Designing a minibinder against an OsmC family protein

The target is an OsmC family protein from Pseudomonadota, possibly a single domain of it. The binding site spans strands, nearby loops and part of a helix.

Target sequence: MDLVYTTTMLTQGGRSGQIQNEDGSFKLKLAVPKEMKGSGDGTNPEQLFAGAFAACFEHSIRHIAKTDKLPLRGCYVEAVLSMYVNFEGAYRMALTLTAFMAGPLDQSTADSLMERAKGICPYADATKTNMTLNLKAVLDTPEAA

Starting binder, 80 residues: DRAYAVRHLKAIARRLLRDGDRLSPRTLFALKAYGTDRVRYLAEESRDSPRKQEIGRRAVEAVAAGDWAEFYRLVMELVR

Co-folded model of the target and the binder:
Amino acid sequence: MDLVYTTTMLTQGGRSGQIQNEDGSFKLKLAVPKEMKGSGDGTNPEQLFAGAFAACFEHSIRHIAKTDKLPLRGCYVEAVLSMYVNFEGAYRMALTLTAFMAGPLDQSTADSLMERAKGICPYADATKTNMTLNLKAVLDTPEAA
Amino acid sequence: DRAYAVRHLKAIARRLLRDGDRLSPRTLFALKAYGTDRVRYLAEESRDSPRKQEIGRRAVEAVAAGDWAEFYRLVMELVR
Repeated sequence: MDLVYTTTMLTQGGRSGQIQNEDGSFKLKLAVPKEMKGSGDGTNPEQLFAGAFAACFEHSIRHIAKTDKLPLRGCYVEAVLSMYVNFEGAYRMALTLTAFMAGPLDQSTADSLMERAKGICPYADATKTNMTLNLKAVLDTPEAA
Repeated sequence: DRAYAVRHLKAIARRLLRDGDRLSPRTLFALKAYGTDRVRYLAEESRDSPRKQEIGRRAVEAVAAGDWAEFYRLVMELVR
């Protein structure tokens, strides 16, 4: 394994704090969501995790489509993160990734693309034994959007 | 097919010009995503035209900024 990238992120201030990169060129406020009686004037670890996963997975889709010269003409990814508590009080996460794809693709090709993206996505690999991941592909037309 | 891509990009640009400021955030995200992808596809087809490459870059910036009139103008220029 060869090192290809290292990054450092800083956080402080707890649930109403902030996150930044090392030189401060990237900053995000943290806040408790309104659904949990917070201000909602910031992001939270759940949004950051779901967004990072979605971005990584979307790039994996585009990479495979480009390599295989598949006619993917538009793509975006929705990530729905759900937090569950069981009767024992243990918390579990589940993530559903839906890729909305435009182009002359059939459904079987779109579904295969999702499974192949899962095979190369480092977030999917890192969570494969400890989080439920559901994948969906929706073939869309630009006019239906 | 280039003709199909042109038709869809024009439709997106017209929809954003007409309705962009009143679209739901979800619909807006989708139209901006597809519009960006179509612009990049058409610019790649014109990779030997520095003018068309610049128009494409500016169109992507315009749609990201919510400048629907500029996006429309640049899209129509790109597809000529």

All structures and outcomes here are computed, and none has been confirmed by experiment. Each variant carries one swap and is compared with the parent, the best design so far.

1. Q: Binder A30, in helix 2, rests against target Y76. Does A30F improve the fit at the interface? A: No, predicted binding is far worse. The variant cannot be placed reliably on the target, so its contacts are unknown. A phenyl ring probably needs more room than this spot offers.

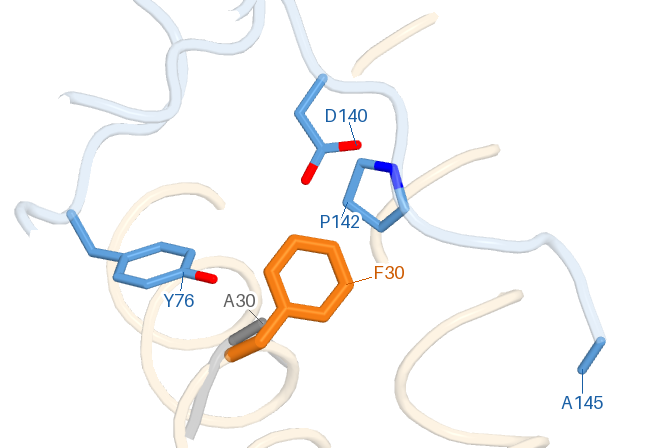
A30F near target Y76, D140, P142 and A145, with the old side chain gray, the new one orange and target residues blue. Dashes in these pictures mark polar contacts in a single prediction; the text counts only contacts that most of the models share.

2. Q: Binder D37, in helix 2, forms a salt bridge with target R62, touches G74 and hydrogen-bonds to the C75 backbone. Is the binder improved by D37Q? A: It appears not; modelled binding worsens. Glutamine keeps the G74 contact and the hydrogen bond but loses the salt bridge, suggesting that the negative charge matters.

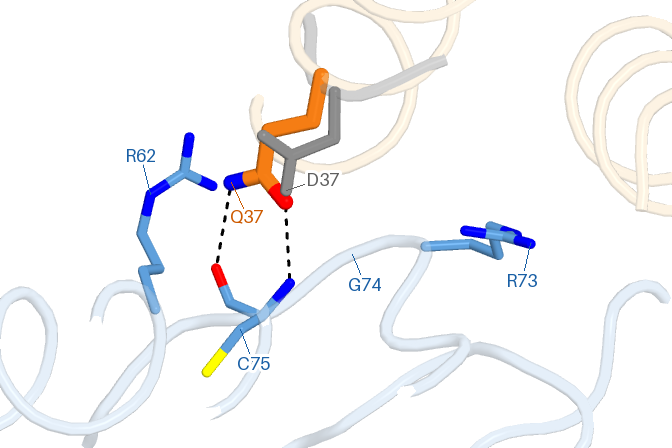
D37Q with target R62, R73, G74 and C75.

3. Q: Binder H8, in helix 1, lies against target P142. Does the H8Y variant bind more tightly than the parent? A: No, predicted binding is essentially unchanged. Tyrosine meets the same proline, and one ring seems to serve as well as the other.

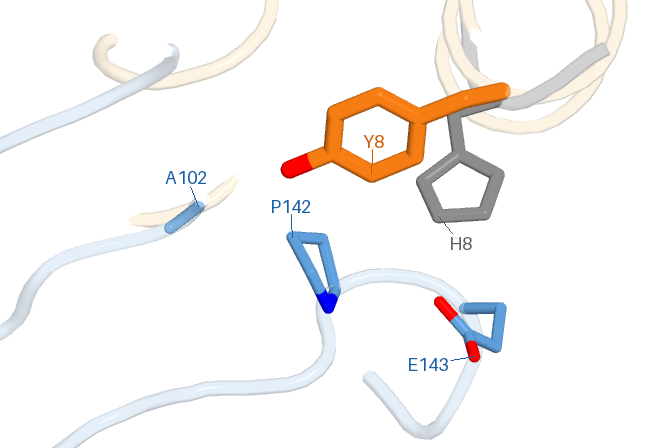
H8Y beside target A102, P142 and E143.

4. Q: Binder R26, in helix 2, makes a salt bridge with target E78. What would you expect from R26L? A: Expect much weaker binding. No dependable bound arrangement emerges. Leucine is shorter and uncharged, so loss of the pairing with E78 is a likely cause.

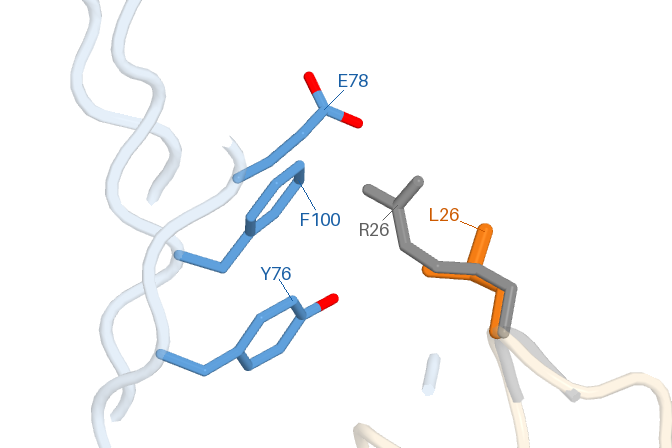
R26L overlaid on the parent's pose, with target Y76, E78 and F100.

5. Q: Binder R7, in helix 1, has no stable contact with the target. Does R7S raise, lower or preserve binding? A: It preserves it, by prediction. Serine makes no lasting contact either. Binder T27 now touches target A145, to no evident benefit, and the starting design remains the parent.

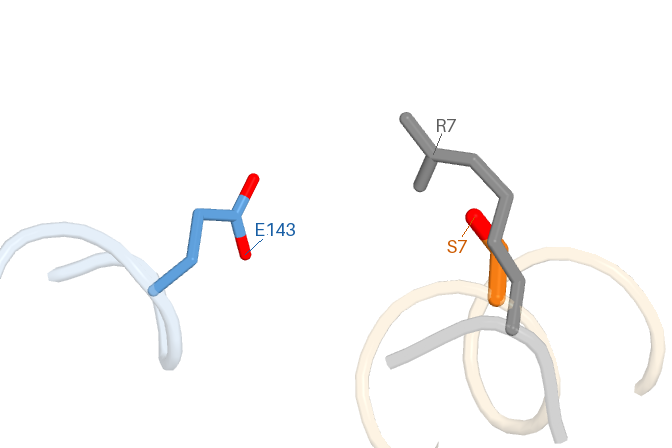
R7S with target E143.

6. Q: Binder Y34, in helix 2, sits against target G74, Y76, A102, D140 and A145, and hydrogen-bonds to D140. Is it correct to say that Y34F outperforms the parent? A: Yes, it is predicted to bind better and becomes the parent. Phenylalanine gives up the hydrogen bond and the A145 contact, keeps the other packing, and adds target C75 and F100. Without its hydroxyl, the ring may settle more comfortably into this largely nonpolar patch.

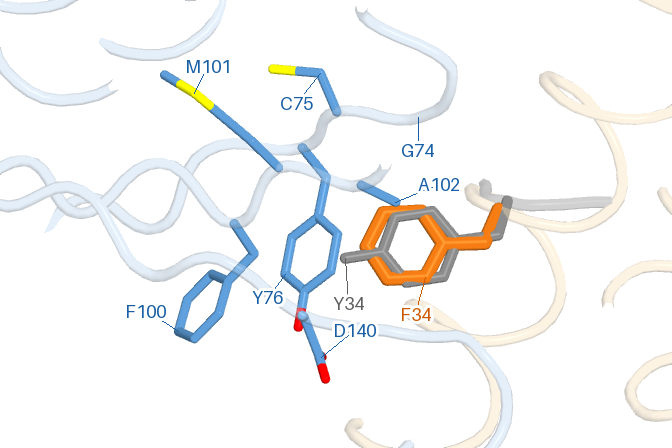
Y34F among target G74, C75, Y76, F100, M101, A102 and D140.

7. Q: Binder V63, in helix 3, lies away from the interface. Does V63L improve the fit to the target? A: No, computed binding is about the same. Leucine is also out of reach, which probably explains why its extra bulk matters little.

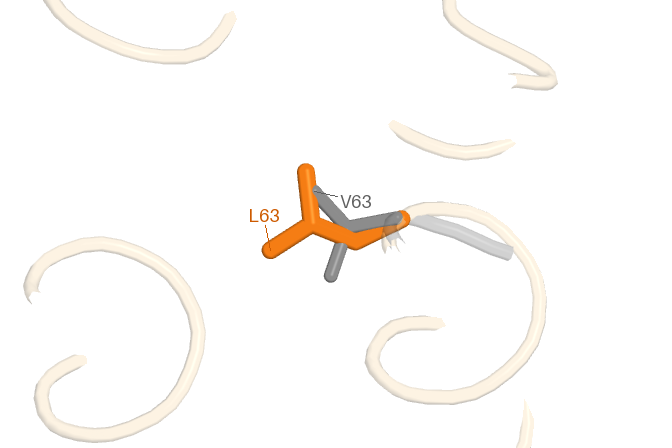
V63L, with no target residue near enough to draw.

8. Q: Binder R38, in helix 2, only grazes target R73, A102, G103 and P142 in the parent. Is the binder improved by R38I? A: It appears so; predicted binding is stronger, and the parent now carries Y34F+R38I. Isoleucine rests against target R73. Elsewhere, binder Y4 gains contact with target G103 and P104, and binder F34 with target M101. The swap plausibly removes repulsion between arginines while offering a nonpolar surface to the carbon chain of R73.

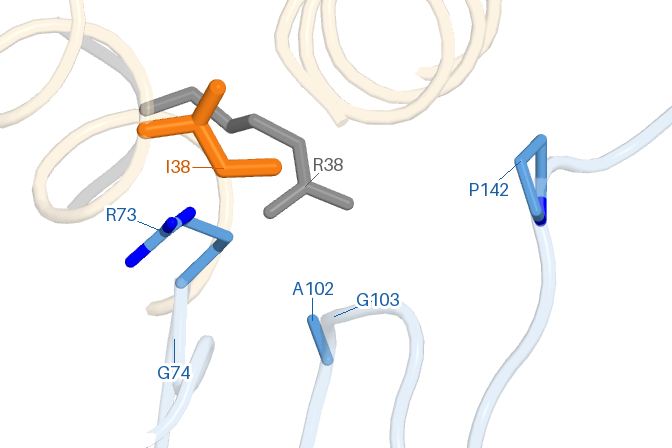
R38I with target R73, G74, A102, G103 and P142.

9. Q: Binder I12, in helix 1, makes no consistent target contact. Does the I12V variant bind more tightly than the parent? A: No, modelled binding hardly moves. Valine brushes target A145, and binder R15 comes to lie against that residue too. These contacts at the very end of the target chain seem to add little.

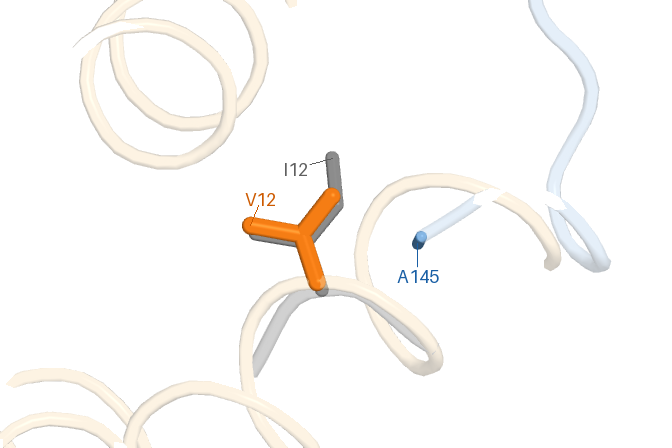
I12V near target A145.

10. Q: Binder H8, in helix 1, now touches target A102, T141 and P142. What would you expect from H8A? A: Expect roughly unchanged binding, so the parent keeps histidine. Alanine retains only the P142 contact. Meanwhile binder Y4 leaves target P142, meets R73 and A102, and hydrogen-bonds to the G103 backbone, which may make up for the missing ring.

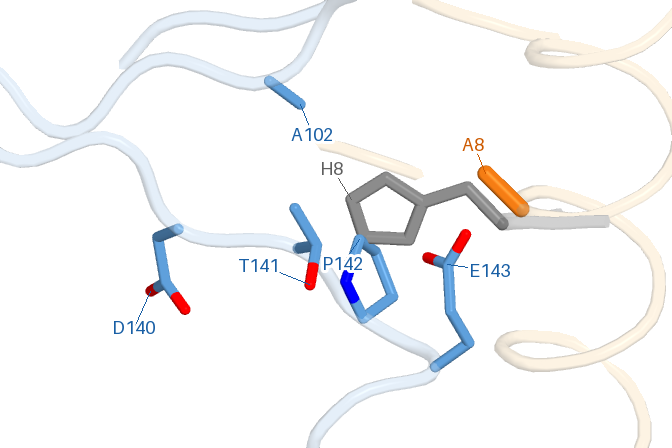
H8A with target A102, D140, T141, P142 and E143.

11. Q: Binder R26, in helix 2, still pairs with target E78. Does R26Y raise, lower or preserve binding? A: It sharply lowers predicted binding, and the variant's position on the target becomes uncertain. Tyrosine is large and can hydrogen-bond, but like leucine it lacks the positive charge that this position appears to need.

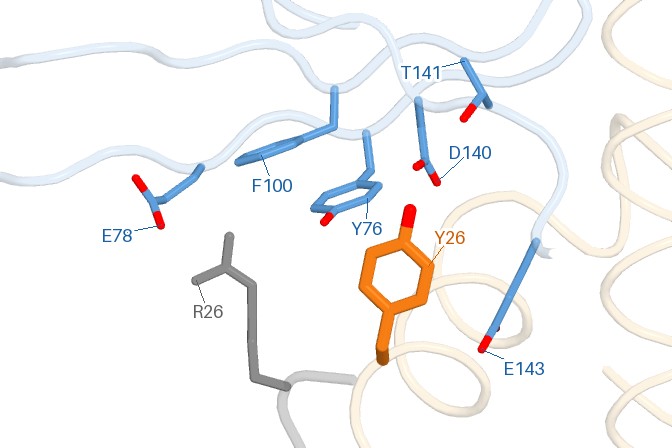
R26Y overlaid on the parent's pose, with target residues including Y76, E78 and F100.

12. Q: Binder A30, in helix 2, presents its methyl group to target Y76. Is it correct to say that A30L outperforms the parent? A: No, it is predicted to bind far more weakly. Leucine touches Y76, but binder A33 and F34 lose their contact with that ring. Binder Y4 also trades target P142 for a hydrogen bond to the G103 backbone. The larger side chain probably props helix 2 away from the strand.

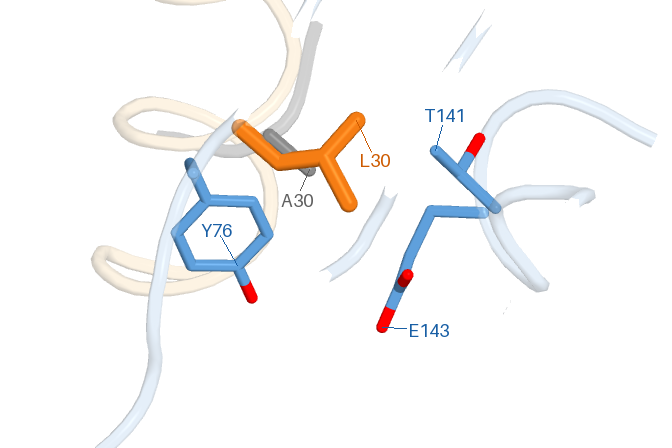
A30L with target Y76, T141 and E143.

13. Q: At the same contact between binder A30 and target Y76, does A30Y improve complementarity? A: No, computed binding is much worse. Tyrosine reaches Y76, but binder A33 no longer does. New hydrogen bonds, from binder Y4 to the target backbone at G103 and D140 and from binder H8 to target D140, do not compensate. As with phenylalanine and leucine, size is the likely problem.

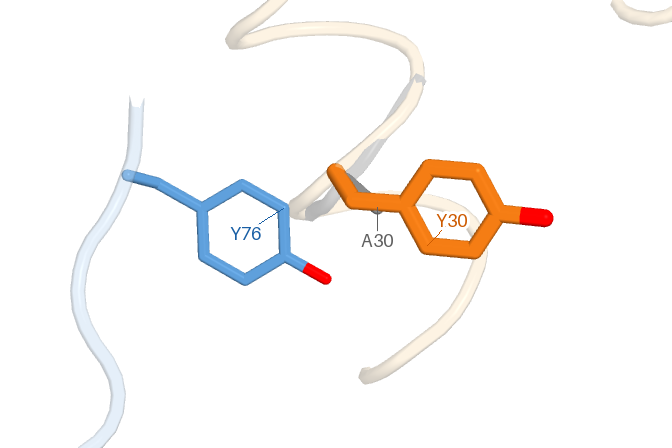
A30Y beside target Y76.

14. Q: Binder Y4, in helix 1, lies across target loop residues G103, P104 and P142. Is the binder improved by Y4T? A: It appears not; predicted binding weakens. Threonine holds no regular contact with the target. Aromatic rings pack well against prolines, and this side chain is probably too short to reach them.

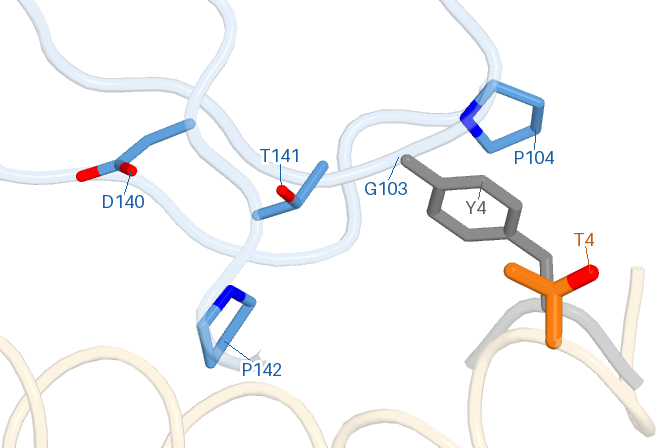
Y4T with target G103, P104, D140, T141 and P142.

15. Q: Binder Y41, in helix 2, leans on target R73. Does the Y41A variant bind more tightly than the parent? A: No; modelled binding is weaker. Alanine scarcely reaches R73, suggesting that the broad ring gives the arginine a surface that a methyl group cannot.

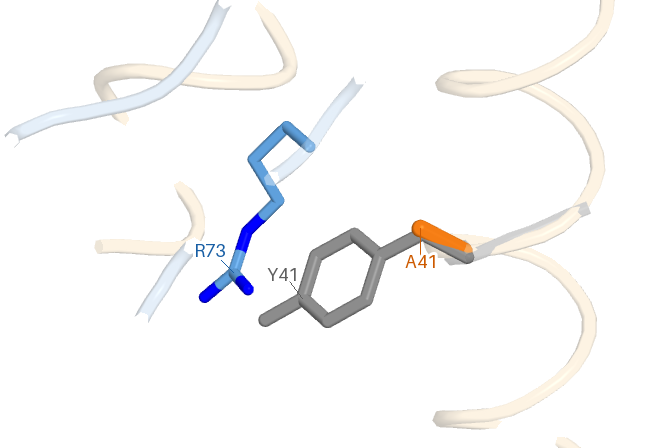
Y41A beside target R73.

16. Q: Binder E45, in helix 2, has no persistent contact with the target. What would you expect from E45Q? A: Expect about the same binding, so the parent stands. Glutamine also stays off the target, and the charge here seems unimportant. Binder R26 gains packing and a hydrogen bond with target Y76, without a clear benefit.

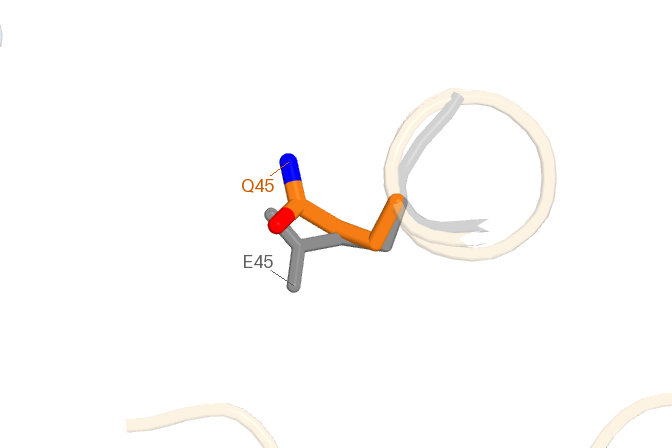
E45Q, with no target residue near enough to draw.

The best design overall is Y34F+R38I. It is predicted to bind far better than the starting binder, and its interface is modelled with confidence.

Final sequence: DRAYAVRHLKAIARRLLRDGDRLSPRTLFALKAFGTDIVRYLAEESRDSPRKQEIGRRAVEAVAAGDWAEFYRLVMELVR

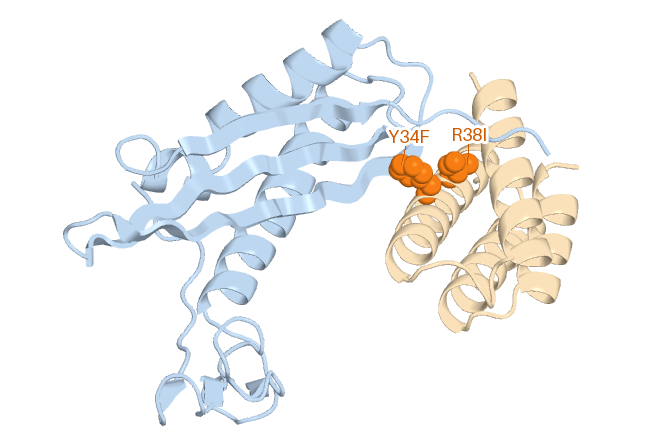
The final complex, with the target pale blue, the binder pale orange and the Y34F+R38I side chains as orange spheres.

The predictions favor a binder that lays helix 2 closely along the target strand from R73 to Y76. Binder F29, A30 and A33 gather around target Y76, and position 30 apparently needs to stay small, since phenylalanine, leucine and tyrosine all fare far worse. At position 34, phenylalanine suits the patch around target C75, F100 and A102 better than tyrosine does.

Charge pairs flank this core: binder R26 with target E78, and binder D37 with target R62. Every neutral replacement tried weakens predicted binding, especially at position 26. Beside target R73, the predictions favor nonpolar isoleucine over another arginine at position 38, and a broad ring at position 41. Binder D1 also pairs with R73 in the final model, though no swap tests it.

On helix 1, the predictions favor a large aromatic side chain at position 4 to reach the target's loop prolines. Position 8 tolerates both tyrosine and alanine, and the swaps at 7, 12, 45 and 63 make little difference. The changes to avoid are adding bulk at 30, removing the charge at 26 or 37, and shrinking the side chain at 4 or 41.